# Fitting a minibinder to a rotifer Hint domain

The surface covered here belongs to a Hint domain-containing protein from Rotaria. It consists mostly of strands and neighbouring loops, where exposed methionines and leucines lie between acidic side chains. A 90-residue minibinder rests its first and fourth helices on this patch. All structures and binding effects described here are computed, and none is measured.

Target sequence: MTHFESKQTIKVTISSATGCFSSDTLVTLVNQQQIPIGKLQVGDELLSIDGNKVISTEMVMMLDQNQLSSAMFYTIVTESKHQVSLTSYHLIATINKDGDIIYIPAKDIKHNDTLRVVTNGQVYFSSVINVTLEVKDGYYAPLTMTGIRIHLFVIE

Starting binder: EFLKRQKFIFKQIYERFPPKISEKNKKKFNEFVKAFKNFAKNPKSAEKLIKDLEKELKKFPDDDEEMKEFKKVFKKMIKAFKYLLKKEKQ

This is the structural model for those sequences.
């Protein structure tokens, strides 16, 4: 990259400190209904991942939200065609060569990193095949009772 | 039980707004965080903790946009505390 400063001078309103999901993110409720992340309300029970198990967790608070502001997102696509769009510093769980869970900022995710995905109620490993940086409107940062927003990745 | 959950939620909020606070507001924010930690250290009851936090939030400085945003987040935190207390009593 010959224009180092172009990435850091992009005129986009970005929440620089926060781990947020893009507004087009769908979350899966315990009744299997998928809703837009912005429709989550306190008390909603949604699906998440703990270890190799799908669990339920409870939405307790929207830490940050803005429907009108643009932000830069890393859109991460896996070979199982699951995807998520995260702001730069949002931590996402990966699986290293030893099978350990390691939390990495979205900006540091690379091709062939291993993520956990859910298909048909089961947790699988899926490799990252593409990471794209793009501008999207709106962002949300939900907090659940498990407390780890990064576990909302790719629940069908 | 209740106290562990409230400390967890507070910690998540506190860690979200660490050193991005402007220098002019750092002292005010840190004084407010100290007040929350003091109330959570040994509360007489869950209801008393929530009431003390509401009182302290009314004093919370909101003399600029940064402090207004922090006040909004702490209002949401208190709402979450009330919800969790109501649910636990059922």

Initially, binder helix 1 runs from target M145 past L143 and M61 to D64, while helix 4 touches target M61, V42, E58 and M145. Swaps always refer to binder residues. Each variant is compared with the parent sequence, the best design so far, which carries on unless a replacement is stated.

## The strand around target M61

What happens with I13→R + R16→F?

Prediction: Binding is reduced, and the model cannot place the binder reliably. In the parent, I13 lies against target M61 and R16 forms a salt bridge with target D64. Putting charge beside methionine or removing that bridge could be responsible.

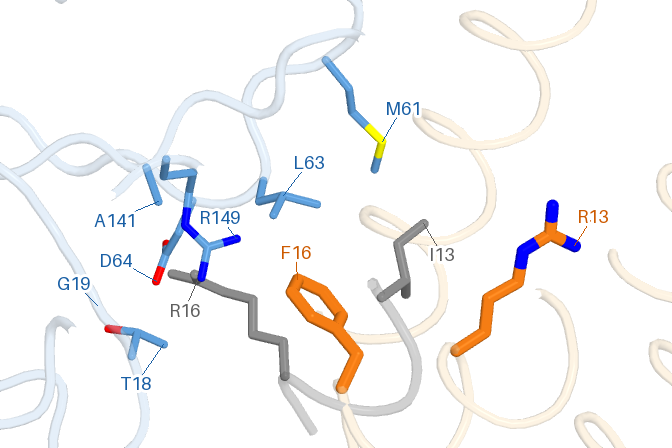
I13→R + R16→F overlaid on the parent's pose near target M61, L63 and D64, with old side chains gray, new ones orange and target residues blue. In every panel, a dashed line is a polar contact in that particular model; the discussion ignores those that don't recur across predictions.

How does E15→Q + K76→R fare?

Prediction: This is a far better predicted binder and becomes the parent. Position 15 has no lasting target contact either way. K76 touches only target M61, whereas R76, in a shifted pose, also reaches Q65 and hydrogen-bonds to the M62 backbone. Arginine's broad, donor-rich tip plausibly helps, though neither swap is tested alone.

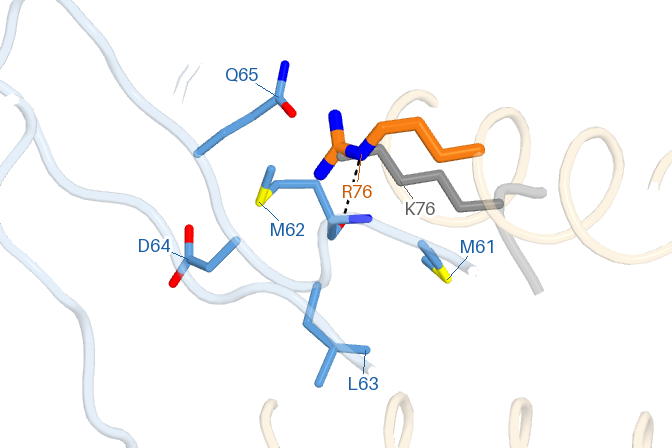
K76→R beside target M61, M62 and Q65.

What follows from F2→Y + R76→G?

Prediction: The pair impairs binding. Position 2 makes no stable contact before or after, while G76 only grazes target M61. The binder shifts, and its R16 and K20 lose their salt bridges to target D64. Removing arginine's reach seems the likelier cause.

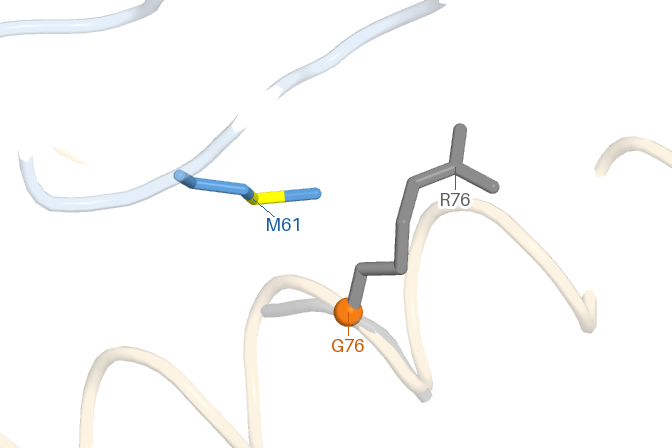
R76→G near target M61, with the old binder overlaid on the new pose.

And R16→N + R76→V?

Prediction: A much weaker binder is expected, with no dependable placement. Both arginines hydrogen-bond to target backbone, R16 at G19 and R76 at M62. Asparagine is probably too short to substitute, and valine's side chain cannot donate a hydrogen bond.

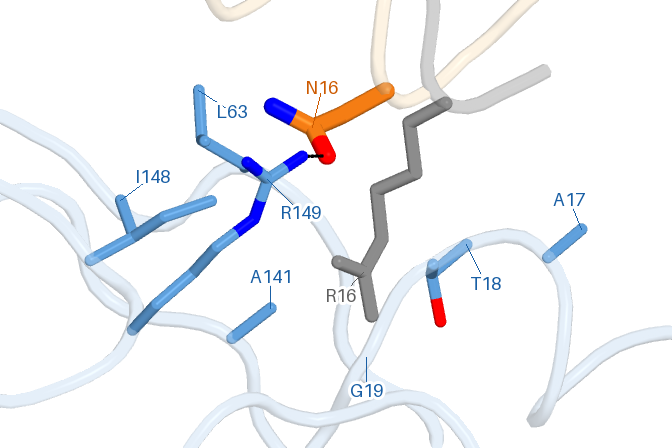
R16→N near target T18, G19 and L63.

## Along binder helix 1

What does R5→E + F8→L do?

Prediction: Binding is reduced. R5 lies on target M145, and F8 on L143 and M145. After a shift, E5 forms a salt bridge with target R149, while L8 merely brushes I150. The new charge pair apparently cannot repay the lost nonpolar packing.

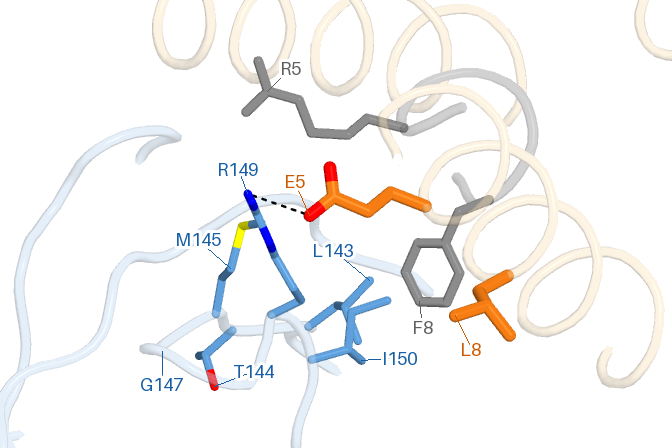
R5→E + F8→L near target L143, M145, R149 and I150.

How does R16→L behave alone?

Prediction: It gives a poorer predicted binder. Leucine retains contact with target T18 but loses L63, the G19 hydrogen bond and the D64 salt bridge. The binder moves and picks up other contacts, yet the result suggests that this site favors a longer side chain with a polar tip.

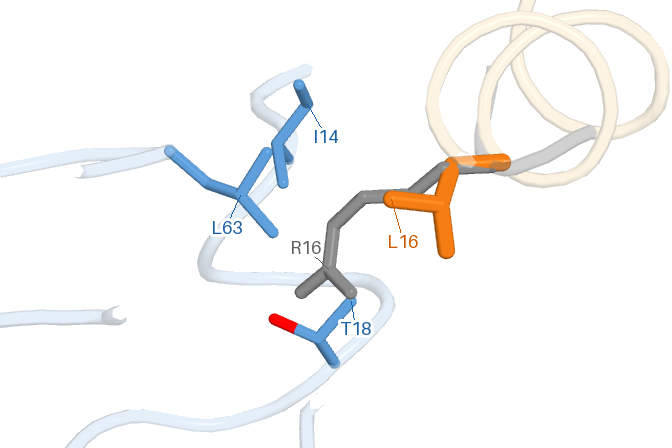
R16→L near target T18 and L63, with the old binder overlaid on the new pose.

What about I13→V + R16→Y?

Prediction: Binding is improved, and this variant becomes the parent. V13 touches target L63 as well as M61. Y16 lies against target T18, L63 and D64, replacing the salt bridge with a hydrogen bond to D64. Tyrosine offers both a packing surface and a donor, although this comparison cannot divide the credit.

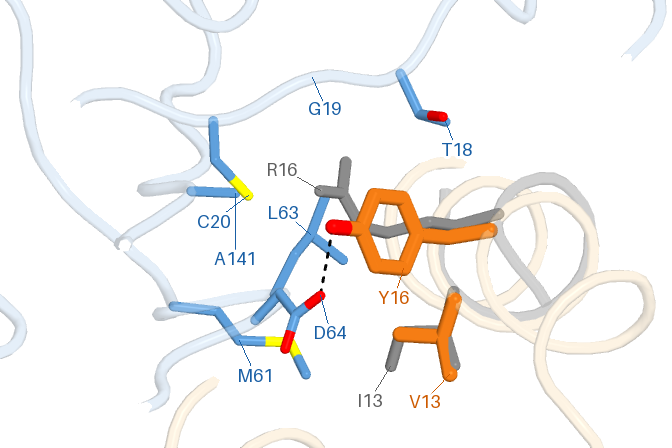
I13→V + R16→Y beside target T18, M61, L63 and D64.

## Where the two helices meet the target

What is the effect of A80→L in helix 4?

Prediction: Binding is greatly reduced, and no credible pose emerges. A80 only skims target V60 and M61. That may look like room to fill, but the gap is probably too tight for leucine.

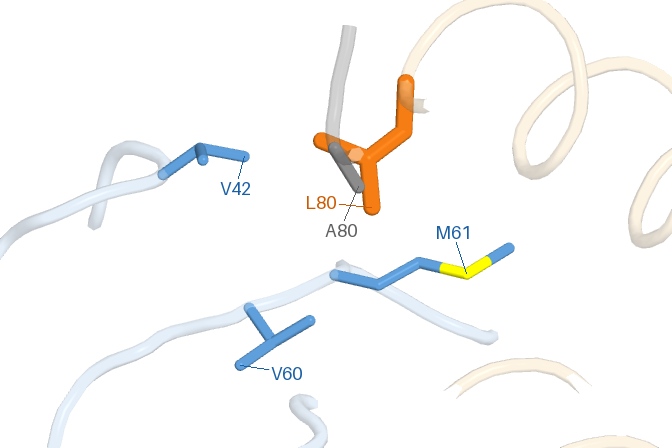
A80→L facing target V42, V60 and M61.

How does F17→W turn out?

Prediction: A stronger binder is expected, and W17 joins the parent sequence. F17 rests on target L63, whereas tryptophan hydrogen-bonds to that residue's backbone and lies against D64. Its ring NH, which phenylalanine lacks, seems to outweigh the loss of the salt bridge between binder K20 and target D64.

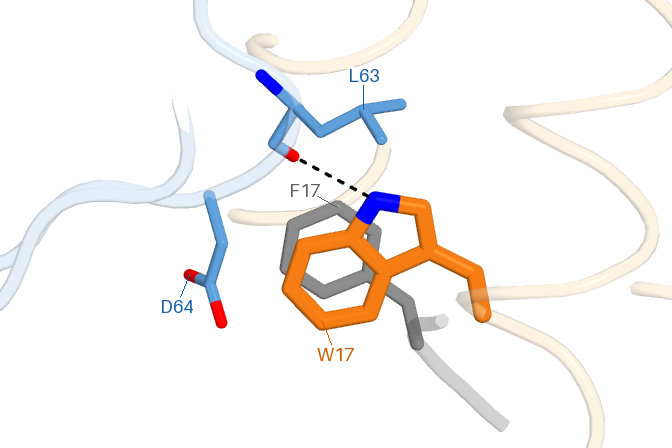
F17→W beside target L63 and D64.

What comes of R5→K?

Prediction: Binding is essentially unchanged. Lysine leans on target M145 as arginine does, suggesting that either long aliphatic stem will serve. Binder K87 loses its packing against target E58 without evident cost.

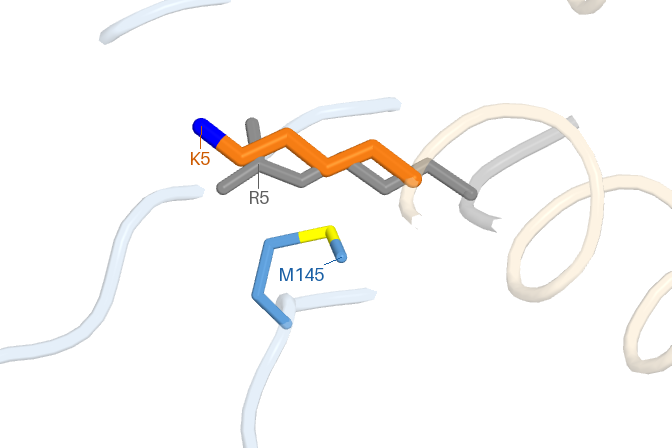
R5→K beside target M145.

What if Y16→R restores the original residue?

Prediction: Binding is impaired. Arginine regains the salt bridge to target D64 and hydrogen-bonds to T18 and the G19 backbone. However, binder V13 loses target L63, and binder W17 loses its L63 hydrogen bond and D64 contact. This single swap favors tyrosine in the present setting, perhaps because it lets its neighbours sit well.

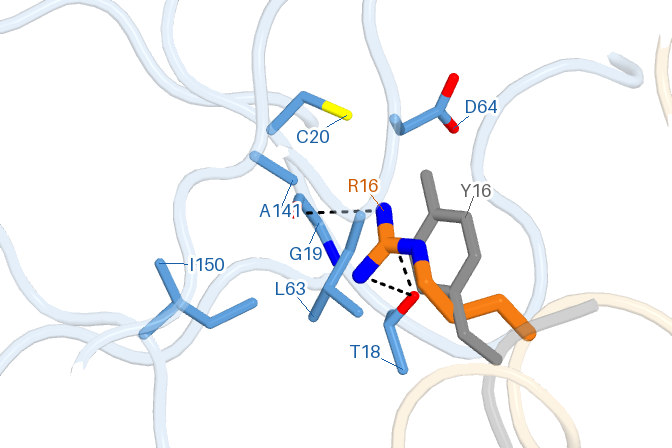
Y16→R near target T18, G19, L63 and D64.

## Around target L143 and across to D64

How does Q12→N + V33→A compare?

Prediction: It is about level with the parent. N12 keeps Q12's contact with target L143 and adds L63, while position 33 stays off the interface. Binder R76 gains a hydrogen bond to the target L63 backbone, but binder I9 loses L143, so the changes may cancel.

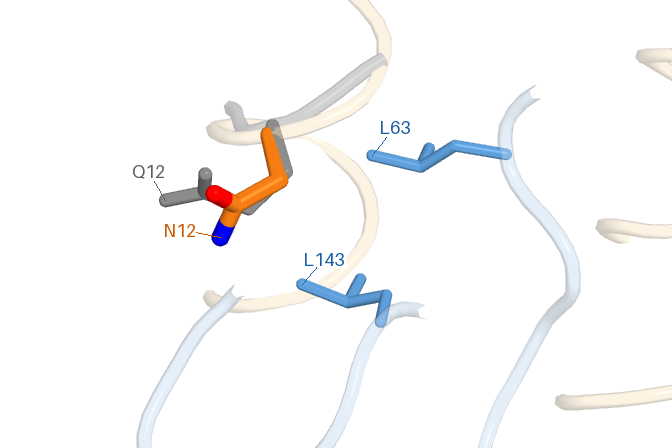
Q12→N beside target L63 and L143.

What does F8→Y bring?

Prediction: Binding stays about the same. The ring still covers target L143 and M145, and tyrosine adds hydrogen bonds to the T144 and G147 backbone. These bring no clear gain, possibly because they only replace bonds to water.

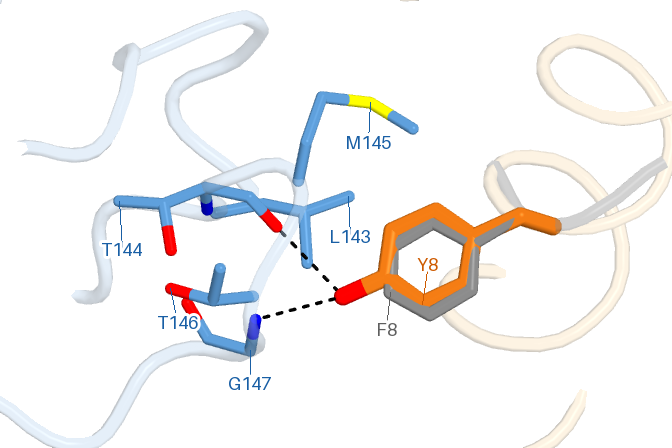
F8→Y beside target L143, T144, M145 and G147.

What happens with F8→L + I9→Q?

Prediction: This is a far poorer predicted binder, whose position is uncertain. In the parent, F8 covers target L143 and M145, and I9 covers V60 and L143. Shrinking one and making the other polar probably weakens their shared hydrophobic contact.

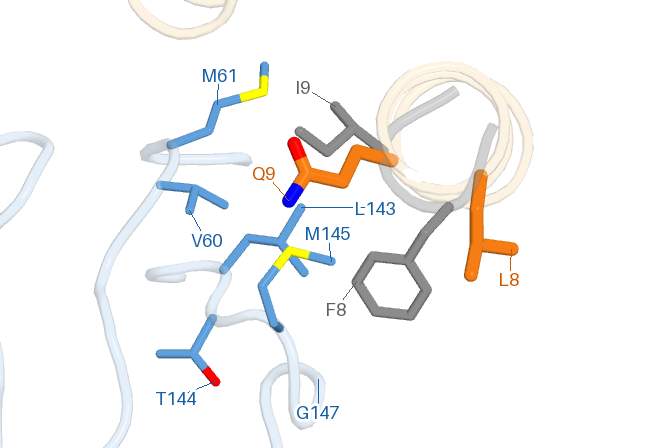
F8→L + I9→Q overlaid on the parent's pose near target V60, L143 and M145.

How does R5→N + R76→H fare?

Prediction: Binding drops sharply, with no trustworthy pose. Asparagine may be too short to lie along target M145, and histidine may not reach R76's partners, the target M62 backbone and Q65. Either loss could dominate.

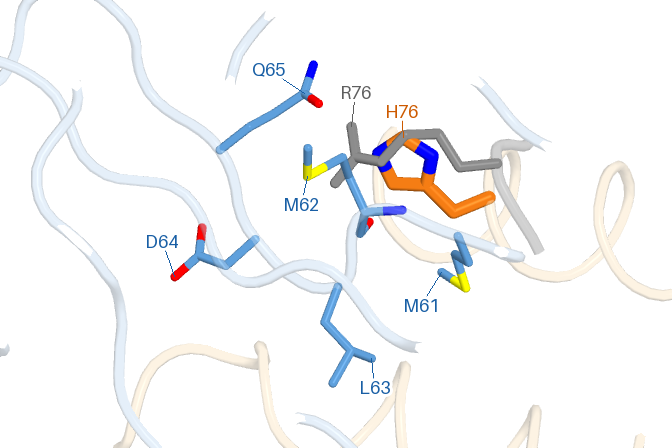
R76→H overlaid on the parent's pose near target M61, M62 and Q65.

And I9→K + Y16→A?

Prediction: The pair strongly impairs binding, and the model finds no convincing arrangement. Lysine brings charge to the spot where I9 meets target V60 and L143. Alanine lacks the ring and hydroxyl that engage target T18, L63 and D64. Both changes plausibly contribute.

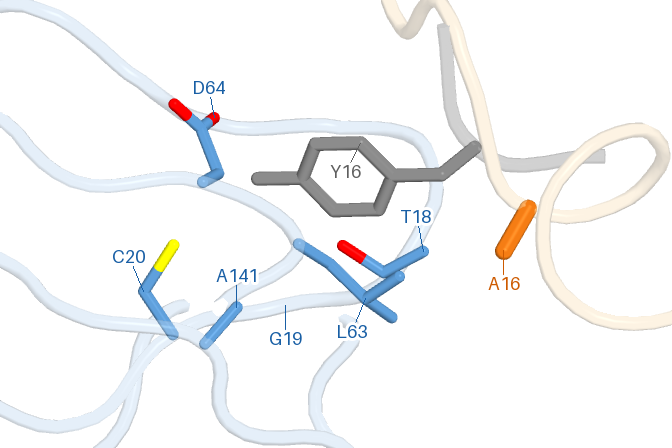
Y16→A near target T18, L63 and D64.

## The interface as a whole

The best design carries I13→V + E15→Q + R16→Y + F17→W + K76→R. It is a far better predicted binder than the start, and its interface is modelled with confidence.

Final binder: EFLKRQKFIFKQVYQYWPPKISEKNKKKFNEFVKAFKNFAKNPKSAEKLIKDLEKELKKFPDDDEEMKEFKKVFKRMIKAFKYLLKKEKQ

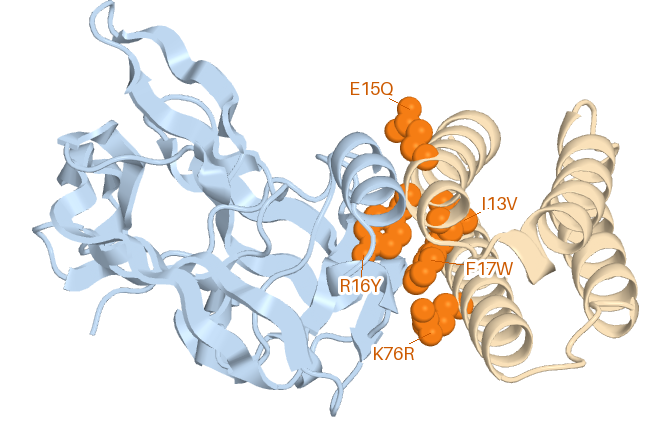
The final complex, with the target pale blue, the binder pale orange and side chains that differ from the start as orange spheres.

The predictions favor a hydrophobic centre bordered by large side chains that donate hydrogen bonds. Over target V60, M61, L63, L143 and M145, they favor phenylalanine or tyrosine at binder position 8, nonpolar I9 and V13, and arginine or lysine at 5. Along the target's M61 to Q65 stretch, they favor Y16, W17 and R76, the latter two bonding to backbone. Binder M77 on target M61, and binder Y83 and K87 at target E58, also contribute contacts but are never varied.

The predictions argue against bulk at binder position 80 and against leucine or a return to arginine at 16. With less certainty, because the swaps come in pairs, they also disfavor shorter side chains at 5, 8 and 76, and polar or charged ones at 9 and 13. An extra hydrogen bond or salt bridge does not by itself ensure better predicted binding, particularly when neighbouring contacts are lost.